Redesigning a minibinder for a Bacillales SMI1/KNR4 family protein

The starting design is a helical minibinder of 63 residues, lying with its second and third helices against an SMI1/KNR4 family protein from Bacillales. All structures and binding effects here come from computation, and none is an experimental result.

Target: MNEDIKKIIDCLKEGLQEAPSTIIFGKLNDGFTGIHEEADSLKLGKYYDLLKITNGARCGDIDFWSYSEFESRQYVLSDIQDDKESWLAIGQILYEPLIMNRFDGNVYKLDEDGTTMNGFGELDFFMQNVVFGSGYCKVIPDSEQDDWFLFLKEKRIISE

Starting design: MEEEVKEVVKEVKGLGDEEAYEVLKEFVNEMAEKLSDTGMSEEELKEKIKKELKREILLSRPQ

Backbone model:
């Protein structure tokens, strides 16, 4: 996981703790600290790297599942016919599944049909440029008044 | 719409993740249909409804 992303997450964790009202738009859990076998790292790919930094997160309208809730969320993949073993459900964007290919780390949003994929590039790029970047506006409609987007500007993660 | 959102959120609190997902998905579709004469597109309506659902779910959690 890119060191800049880790620094951004640390900054946002501190910012979110400054007031109870931030719970409405954000929560970044502490990283997963358990000892894991190499098989878990291979199974989860780049998503494992994210869990080590933040184990479940709400970034405005973009959610990332924690390790403990991961398995109960895989049902959204049921209609995907090709390469079923490659896909992980790692979160959601406004209740639309956010999925990742565990081998190359590329992330996609599934449309309502459960099969059409809209790509965002690899996980590090998605985190830095969409979740914590100006690209959030292209994924979340009416984001100019969005609390998460305004929070990113306030913390100078995104230039105003 | 706010009262209907509050009611469906109460309904899903006791459900597992998959069942809650399906209930909320159906609610979004039904609500968008009811509001279809407001001049907003179906996509815009669904997005607005989903944002209201997420807000209500977060506000309904125990502190």
């Amino acid at each position: 996981m890119n060191e800049d992303i880790k620094k951004i997450i640390d900054c946002l964790k501190e910012g979110l703790q400054e007031a109870p009202s931030t719970i409405i738009f954000g929560k970044l859990n502490d990283g997963f600290t358990g000892i894991h076998e190499e098989a878990d790292s291979l199974k989860l790919g780049k998503y494992y790297d994210l869990l080590k930094i933040t184990n479940g997160a709400r970034c405005g309208d973009i959610d990332f599942w924690s390790y403990s809730e991961f398995e109960s969320r895989q049902y959204v993949l049921s209609d995907i016919q090709d390469d079923k073993e490659s896909w992980l459900a790692i979160g959601q964007i406004l209740y639309e599944p956010l999925i990742m290919n565990r081998f190359d780390g590329n992330v996609y949003k599934l449309d309502e049909d459960g099969t059409t994929m809209n790509g965002f590039g690899e996980l590090d790029f998605f985190m830095q440029n969409v979740v914590f970047g100006s690209g959030y506006c292209k994924v979340i409609p009416d984001s100019e008044q969005d609390d998460w987007f305004l929070f990113l500007k306030e913390k100078r993660i995104i230039s105003e | 719409m706010e009262e209907e959102v509050k009611e469906v959120v109460k309904e899903v609190k006791g459900l597992g993740d998959e069942e809650a997902y399906e209930v909320l998905k159906e609610f979004v579709n039904e609500m968008a249909e009811k509001l279809s004469d407001t001049g907003m597109s179906e996509e815009e309506l669904k997005e607005k409804i989903k944002k209201e659902l997420k807000r209500e779910i977060l506000l309904s959690r125990p502190q």

On helix 2, the binder's D17 meets target S72 and R73, while its E18 and Y21 rest on target Y75. Helix 3 carries a row of lysines, K46, K50, K51 and K54, which pair with the target's acidic residues around L94 and Y95. Further along, binder L58 and L59 cover target I24. Each design below is compared with its parent, the best design so far, and all changes are in the binder.

The first design changes E to L at position 18 and L to Q at position 58. It is a much poorer predicted binder, with no reliable placement on the target. E18 lay against target Y75, and L58 against target I24 and R58. A polar amide may suit the nonpolar I24 badly, though either change could be responsible.

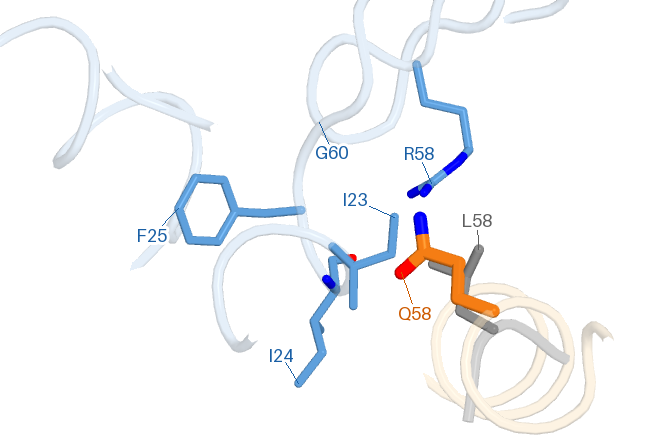
L to Q at position 58, overlaid on the parent's pose near target I24 and R58, with the old side chain gray, the new one orange and target residues blue. In every panel, a dashed line is a polar contact in that particular model; the text follows the consensus of the predictions, so the two can differ.

Changing K to E at position 50 and L to Q at position 59 gives a far poorer predicted binder, whose position is uncertain. K50 lay along target L94 and Y95 and formed a salt bridge with E96, which a glutamate would probably repel. Glutamine also replaces a hydrophobic partner of target I24.

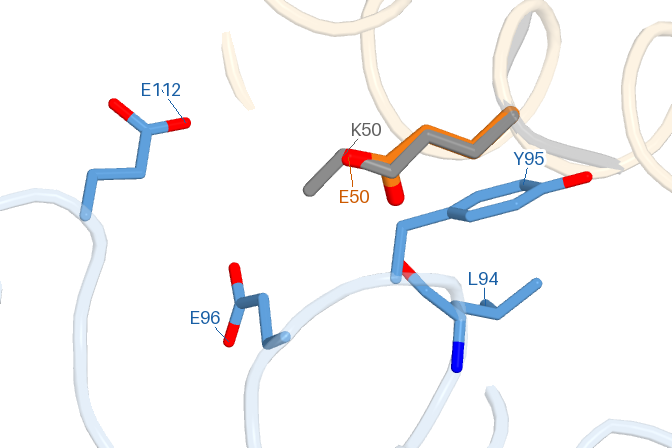
K to E at position 50, overlaid on the parent's pose near target L94, Y95, E96 and E112.

With K to L at position 54 and L to V at position 59, the design is a much poorer predicted binder and finds no convincing pose. K54 paired with target D63 and hydrogen-bonded to the backbone of G60. A leucine side chain can do neither, and valine has less reach toward target I24.

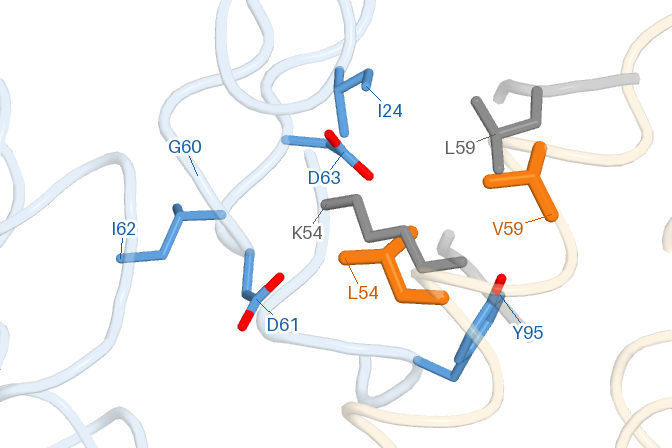
K to L at position 54 and L to V at position 59, with target I24, G60, D61, D63 and Y95.

Next come E to I at position 47 and K to R at position 54. The result is a far better predicted binder and becomes the parent. I47 rests on target P141 as the glutamate did, but offers the proline ring a nonpolar surface. R54 keeps the lysine's contacts and now forms salt bridges with both target D61 and D63, while binder K51 gives up its pairing with target D61 and D146. Arginine's broad charged group plausibly suits the neighbouring carboxylates, despite lying against the target's positive R58. The share of each change is unknown.

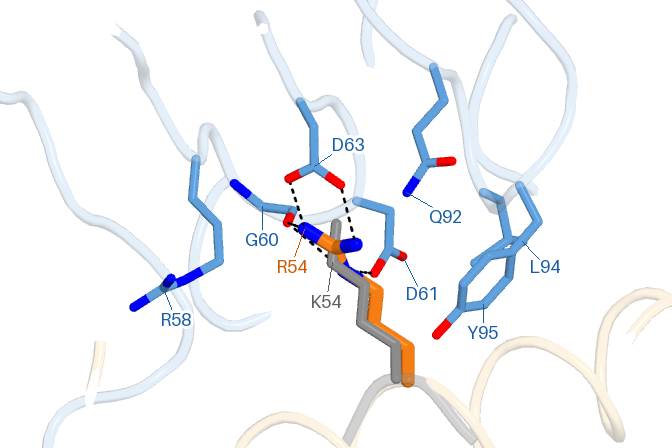
K to R at position 54, among target R58, G60, D61, D63 and Y95.

E to W at position 18, together with R back to K at position 54, makes a much poorer predicted binder. Tryptophan still lies on target Y75, but the lysine holds D63 without the salt bridge to D61. This fits a preference for arginine, although the bulky tryptophan may also cost something.

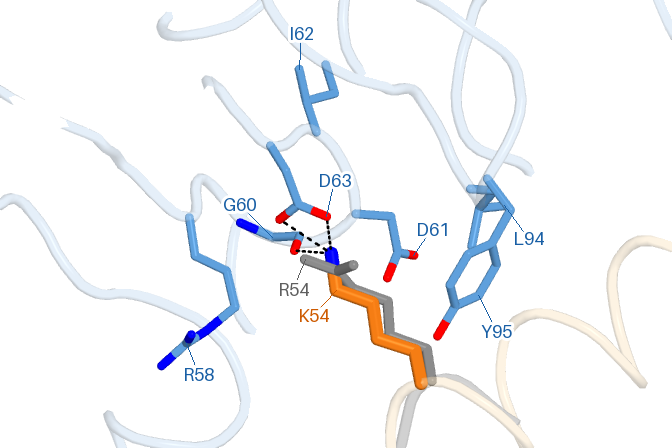
R to K at position 54, with target R58, G60, D61, D63 and Y95.

A design with K to V at position 46 and L to R at position 53 is a far poorer predicted binder, lacking a dependable pose. Valine cannot replace the salt bridge from K46 to target E112. L53 only grazed target Y95, and a long, charged side chain may fit poorly there.

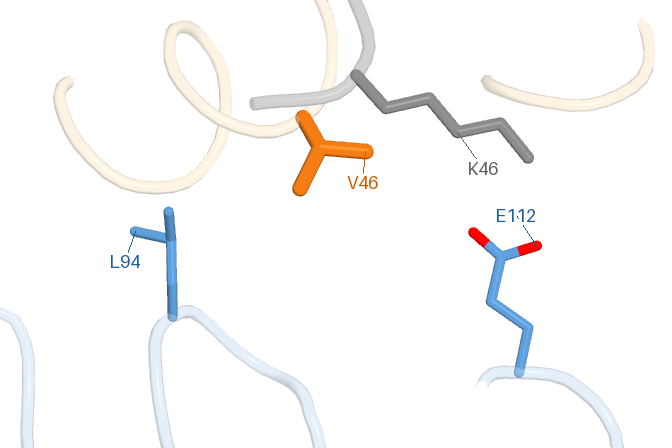
K to V at position 46, overlaid on the parent's pose near target L94 and E112.

Pairing E to F at position 18 with L to V at position 59 yields a poorer predicted binder. Phenylalanine takes over the contact with target Y75, while the shorter valine nearly loses touch with I24. That thinner packing is the most visible cost.

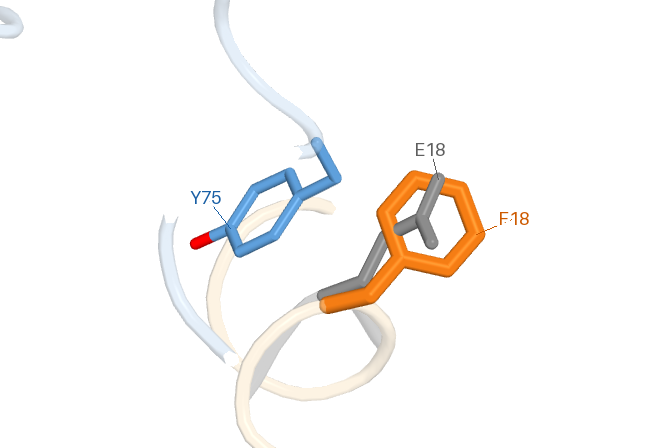
E to F at position 18, beside target Y75.

The changes K to R at position 46 and K to S at position 51 also give a poorer predicted binder. Arginine preserves the salt bridge to target E112. Serine, however, hardly reaches target L94 and loses the lysine's hydrogen bond to the P141 backbone, suggesting that length matters at 51. Backbone hydrogen bonds from binder K25 to target E112 and from binder R54 to target Y95 also go.

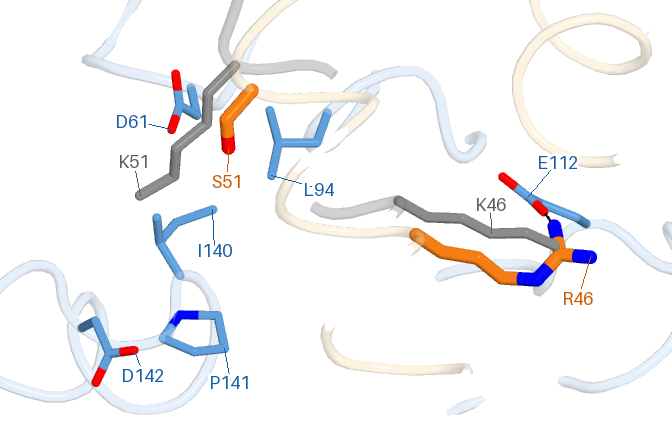
K to S at position 51 and K to R at position 46, with target L94, E112 and P141.

With D to G at position 17 and K to M at position 25, the design is a comparable predicted binder, and the parent stays. Glycine gives up the hydrogen bond to target S72 and the salt bridge to R73. Methionine trades a bond to the target's E112 backbone for packing on Y95, which binder Y21 now contacts too. Gains and losses may cancel.

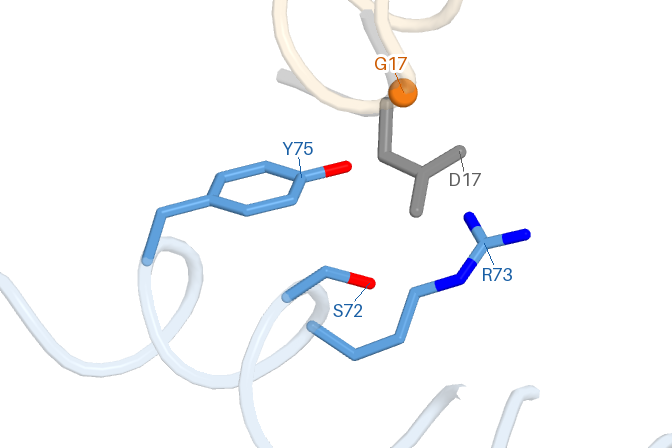
D to G at position 17, with target S72, R73 and Y75.

A much poorer predicted binder follows from L to W at position 53 and R to V at position 54, and it cannot be placed with confidence. Valine has no charge to offer target D61 and D63, and tryptophan may crowd the space beside target Y95.

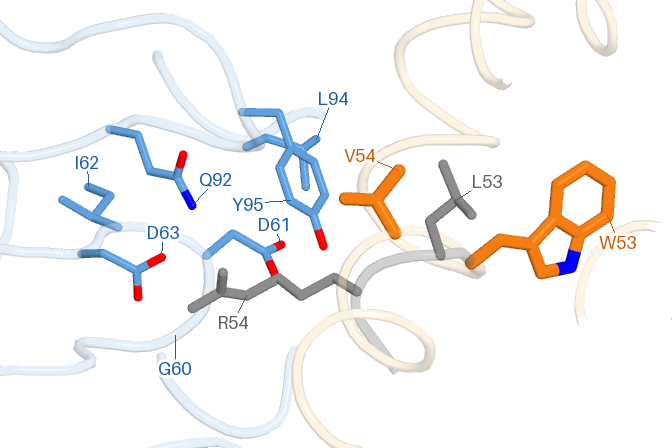
R to V at position 54 and L to W at position 53, overlaid on the parent's pose near target D61, D63 and Y95.

The next design changes E to K at position 43 and I to V at position 57. It is a better predicted binder and becomes the parent. Neither residue at 43 makes lasting contact with the target. The smaller V57 withdraws from target Y95, and binder L53 now packs against that ring. Valine may allow a closer fit, or the added positive charge may suit this acidic surface from a distance.

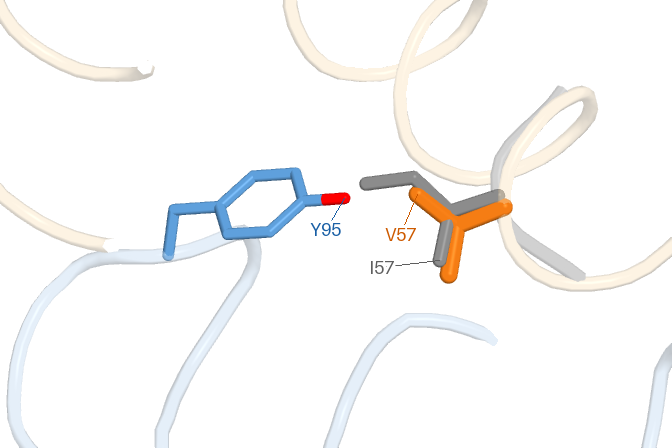
I to V at position 57, beside target Y95.

Y to E at position 21 with L to A at position 53 produces a far poorer predicted binder. The pose moves, and neither new residue holds on to the target. Y21 had covered target Y75 and L53 had covered Y95, so lost packing on these aromatic rings is a likely cause.

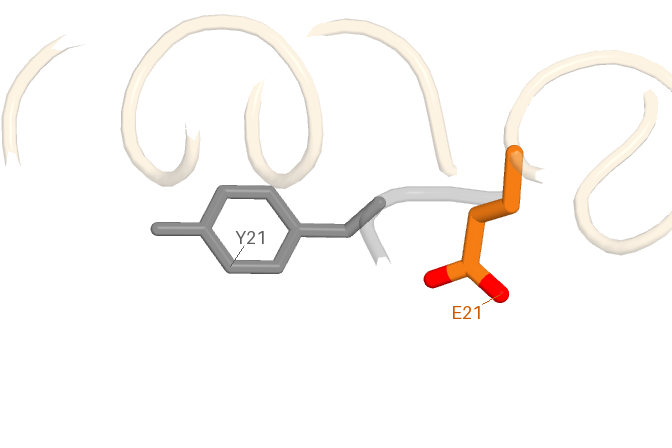
Y to E at position 21, with the parent overlaid on the new pose and no target residue near enough to show.

When L to S at position 24 joins R to K at position 61, the design is a much poorer predicted binder with no settled pose. Binder L24 only brushed target Y95, and binder R61 sat near the like-charged target R58. These contacts explain little; serine may instead weaken the packing between the binder's helices.

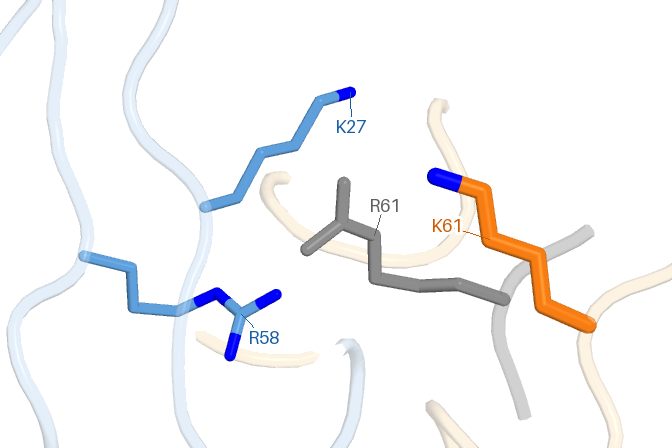
R to K at position 61, near target K27 and R58.

L to I at position 24 and K to R at position 50 leave an equivalent predicted binder, so the parent is kept. The isoleucine packs on target Y95, and R50 retains the salt bridge to E96 while adding a hydrogen bond to the L94 backbone. Binder R54 loses its backbone bond to target Y95. Both changes preserve side-chain character, which may be why they are tolerated.

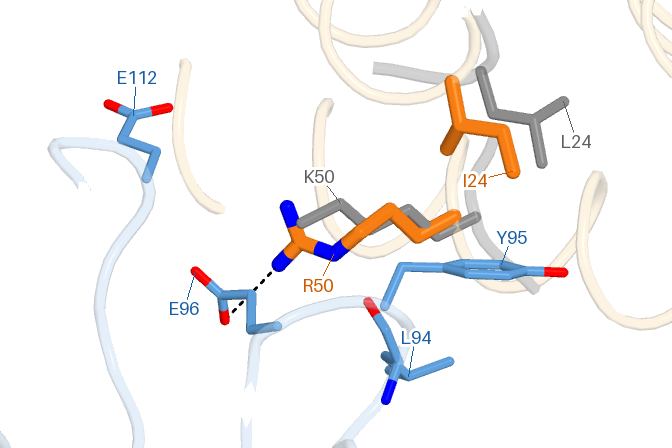
K to R at position 50 and L to I at position 24, with target L94, Y95, E96 and E112.

Combining Y to K at position 21 with R to A at position 54 gives a far poorer predicted binder and no trustworthy pose. The aromatic partner of target Y75 is gone, and alanine cannot pair with target D61 or D63. Either loss could be enough.

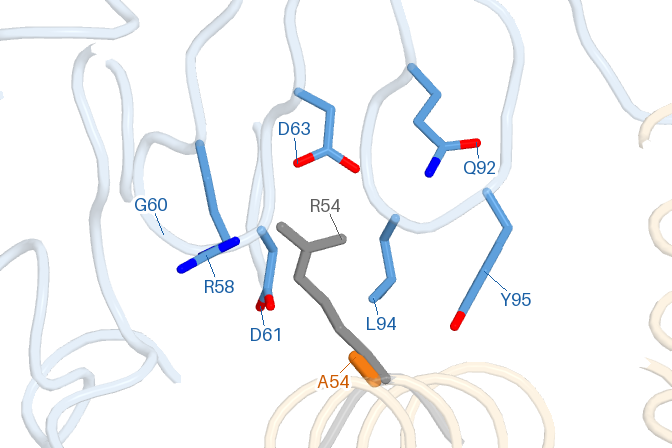
R to A at position 54, overlaid on the parent's pose near target R58, G60, D61, D63 and Y95.

The design carrying K to V at position 51 and V to L at position 57 is a much poorer predicted binder. V51 still touches target L94 but cannot bond to the P141 backbone. L57 packs on target Y95, yet binder L53 loses that ring and binder L58 loses target I24. The larger residue at 57 may push its neighbours out of place.

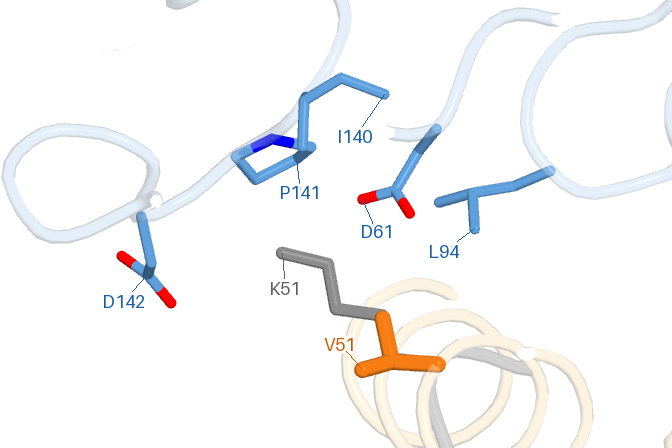
K to V at position 51, with target D61, L94 and P141.

Changing E to Q at position 18 and K to P at position 25 results in a far poorer predicted binder. Glutamine stays on target Y75, while proline loses the lysine's faint contact with target E112. Despite some new contacts elsewhere, binder D17 loses its bond to target S72, K46 its salt bridge to E112, and L53 its packing on Y95. Proline lacks the backbone NH that a helix needs and probably distorts helix 2.

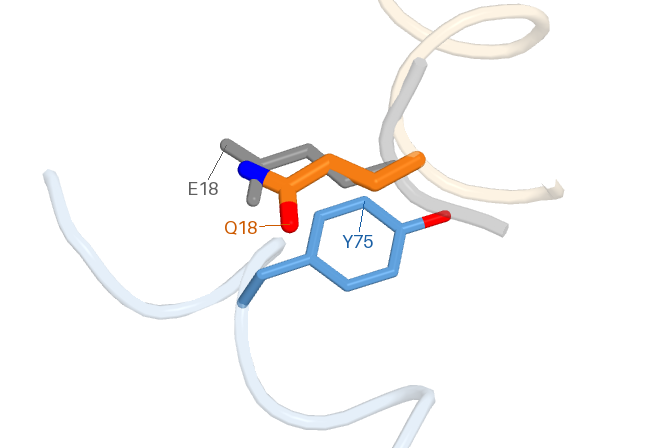
E to Q at position 18, beside target Y75.

With K to E at position 46 and L to M at position 58, the design is a poorer predicted binder. E46 puts a negative charge near target E112 in place of a salt bridge, although binder K50 picks up that pairing. Methionine stays against target R58 but leaves I24. Repulsion and lost packing may both contribute.

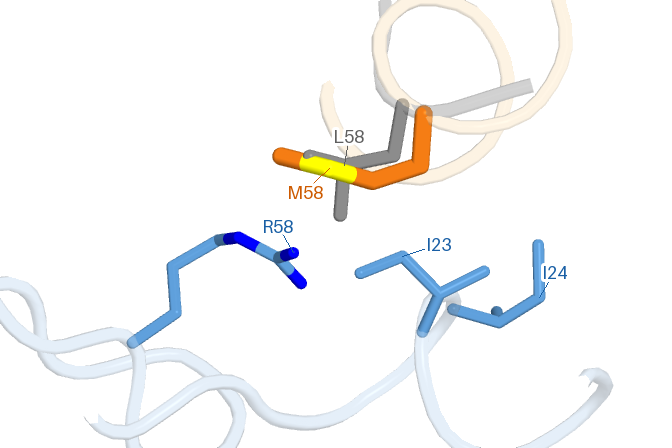
L to M at position 58, with target I23, I24 and R58.

The best design overall carries E to K at position 43, E to I at position 47, K to R at position 54 and I to V at position 57. It is a far better predicted binder than the start, with a confidently modelled interface.

Final design: MEEEVKEVVKEVKGLGDEEAYEVLKEFVNEMAEKLSDTGMSEKELKIKIKKELRREVLLSRPQ

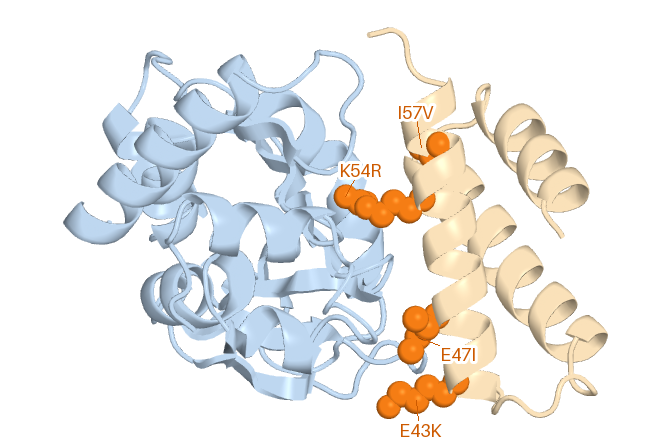
The final complex, with the target pale blue, the binder pale orange and the changed side chains as orange spheres.

Changes always came in pairs, so preferences at single positions are inferences. The predictions favor a positively charged helix 3 with hydrophobic support. At its centre is arginine at binder position 54, engaging target D61, D63 and the G60 backbone. Around it, they favor long basic side chains at binder positions 46, 50 and 51, facing target E112, E96 and the P141 backbone respectively.

For packing, the favored binder has isoleucine at 47 on target P141, leucine at 53 with a small valine at 57 beside target Y95, and leucines at 58 and 59 on target I24. On helix 2 it keeps E18 and Y21 against target Y75 and a hydrophobic residue at 24, while D17 appears replaceable, at least alongside methionine at 25. The predictions argue against acidic residues at 46 or 50, uncharged ones at 54, short ones at 51, shorter or polar ones facing target I24, and proline within helix 2.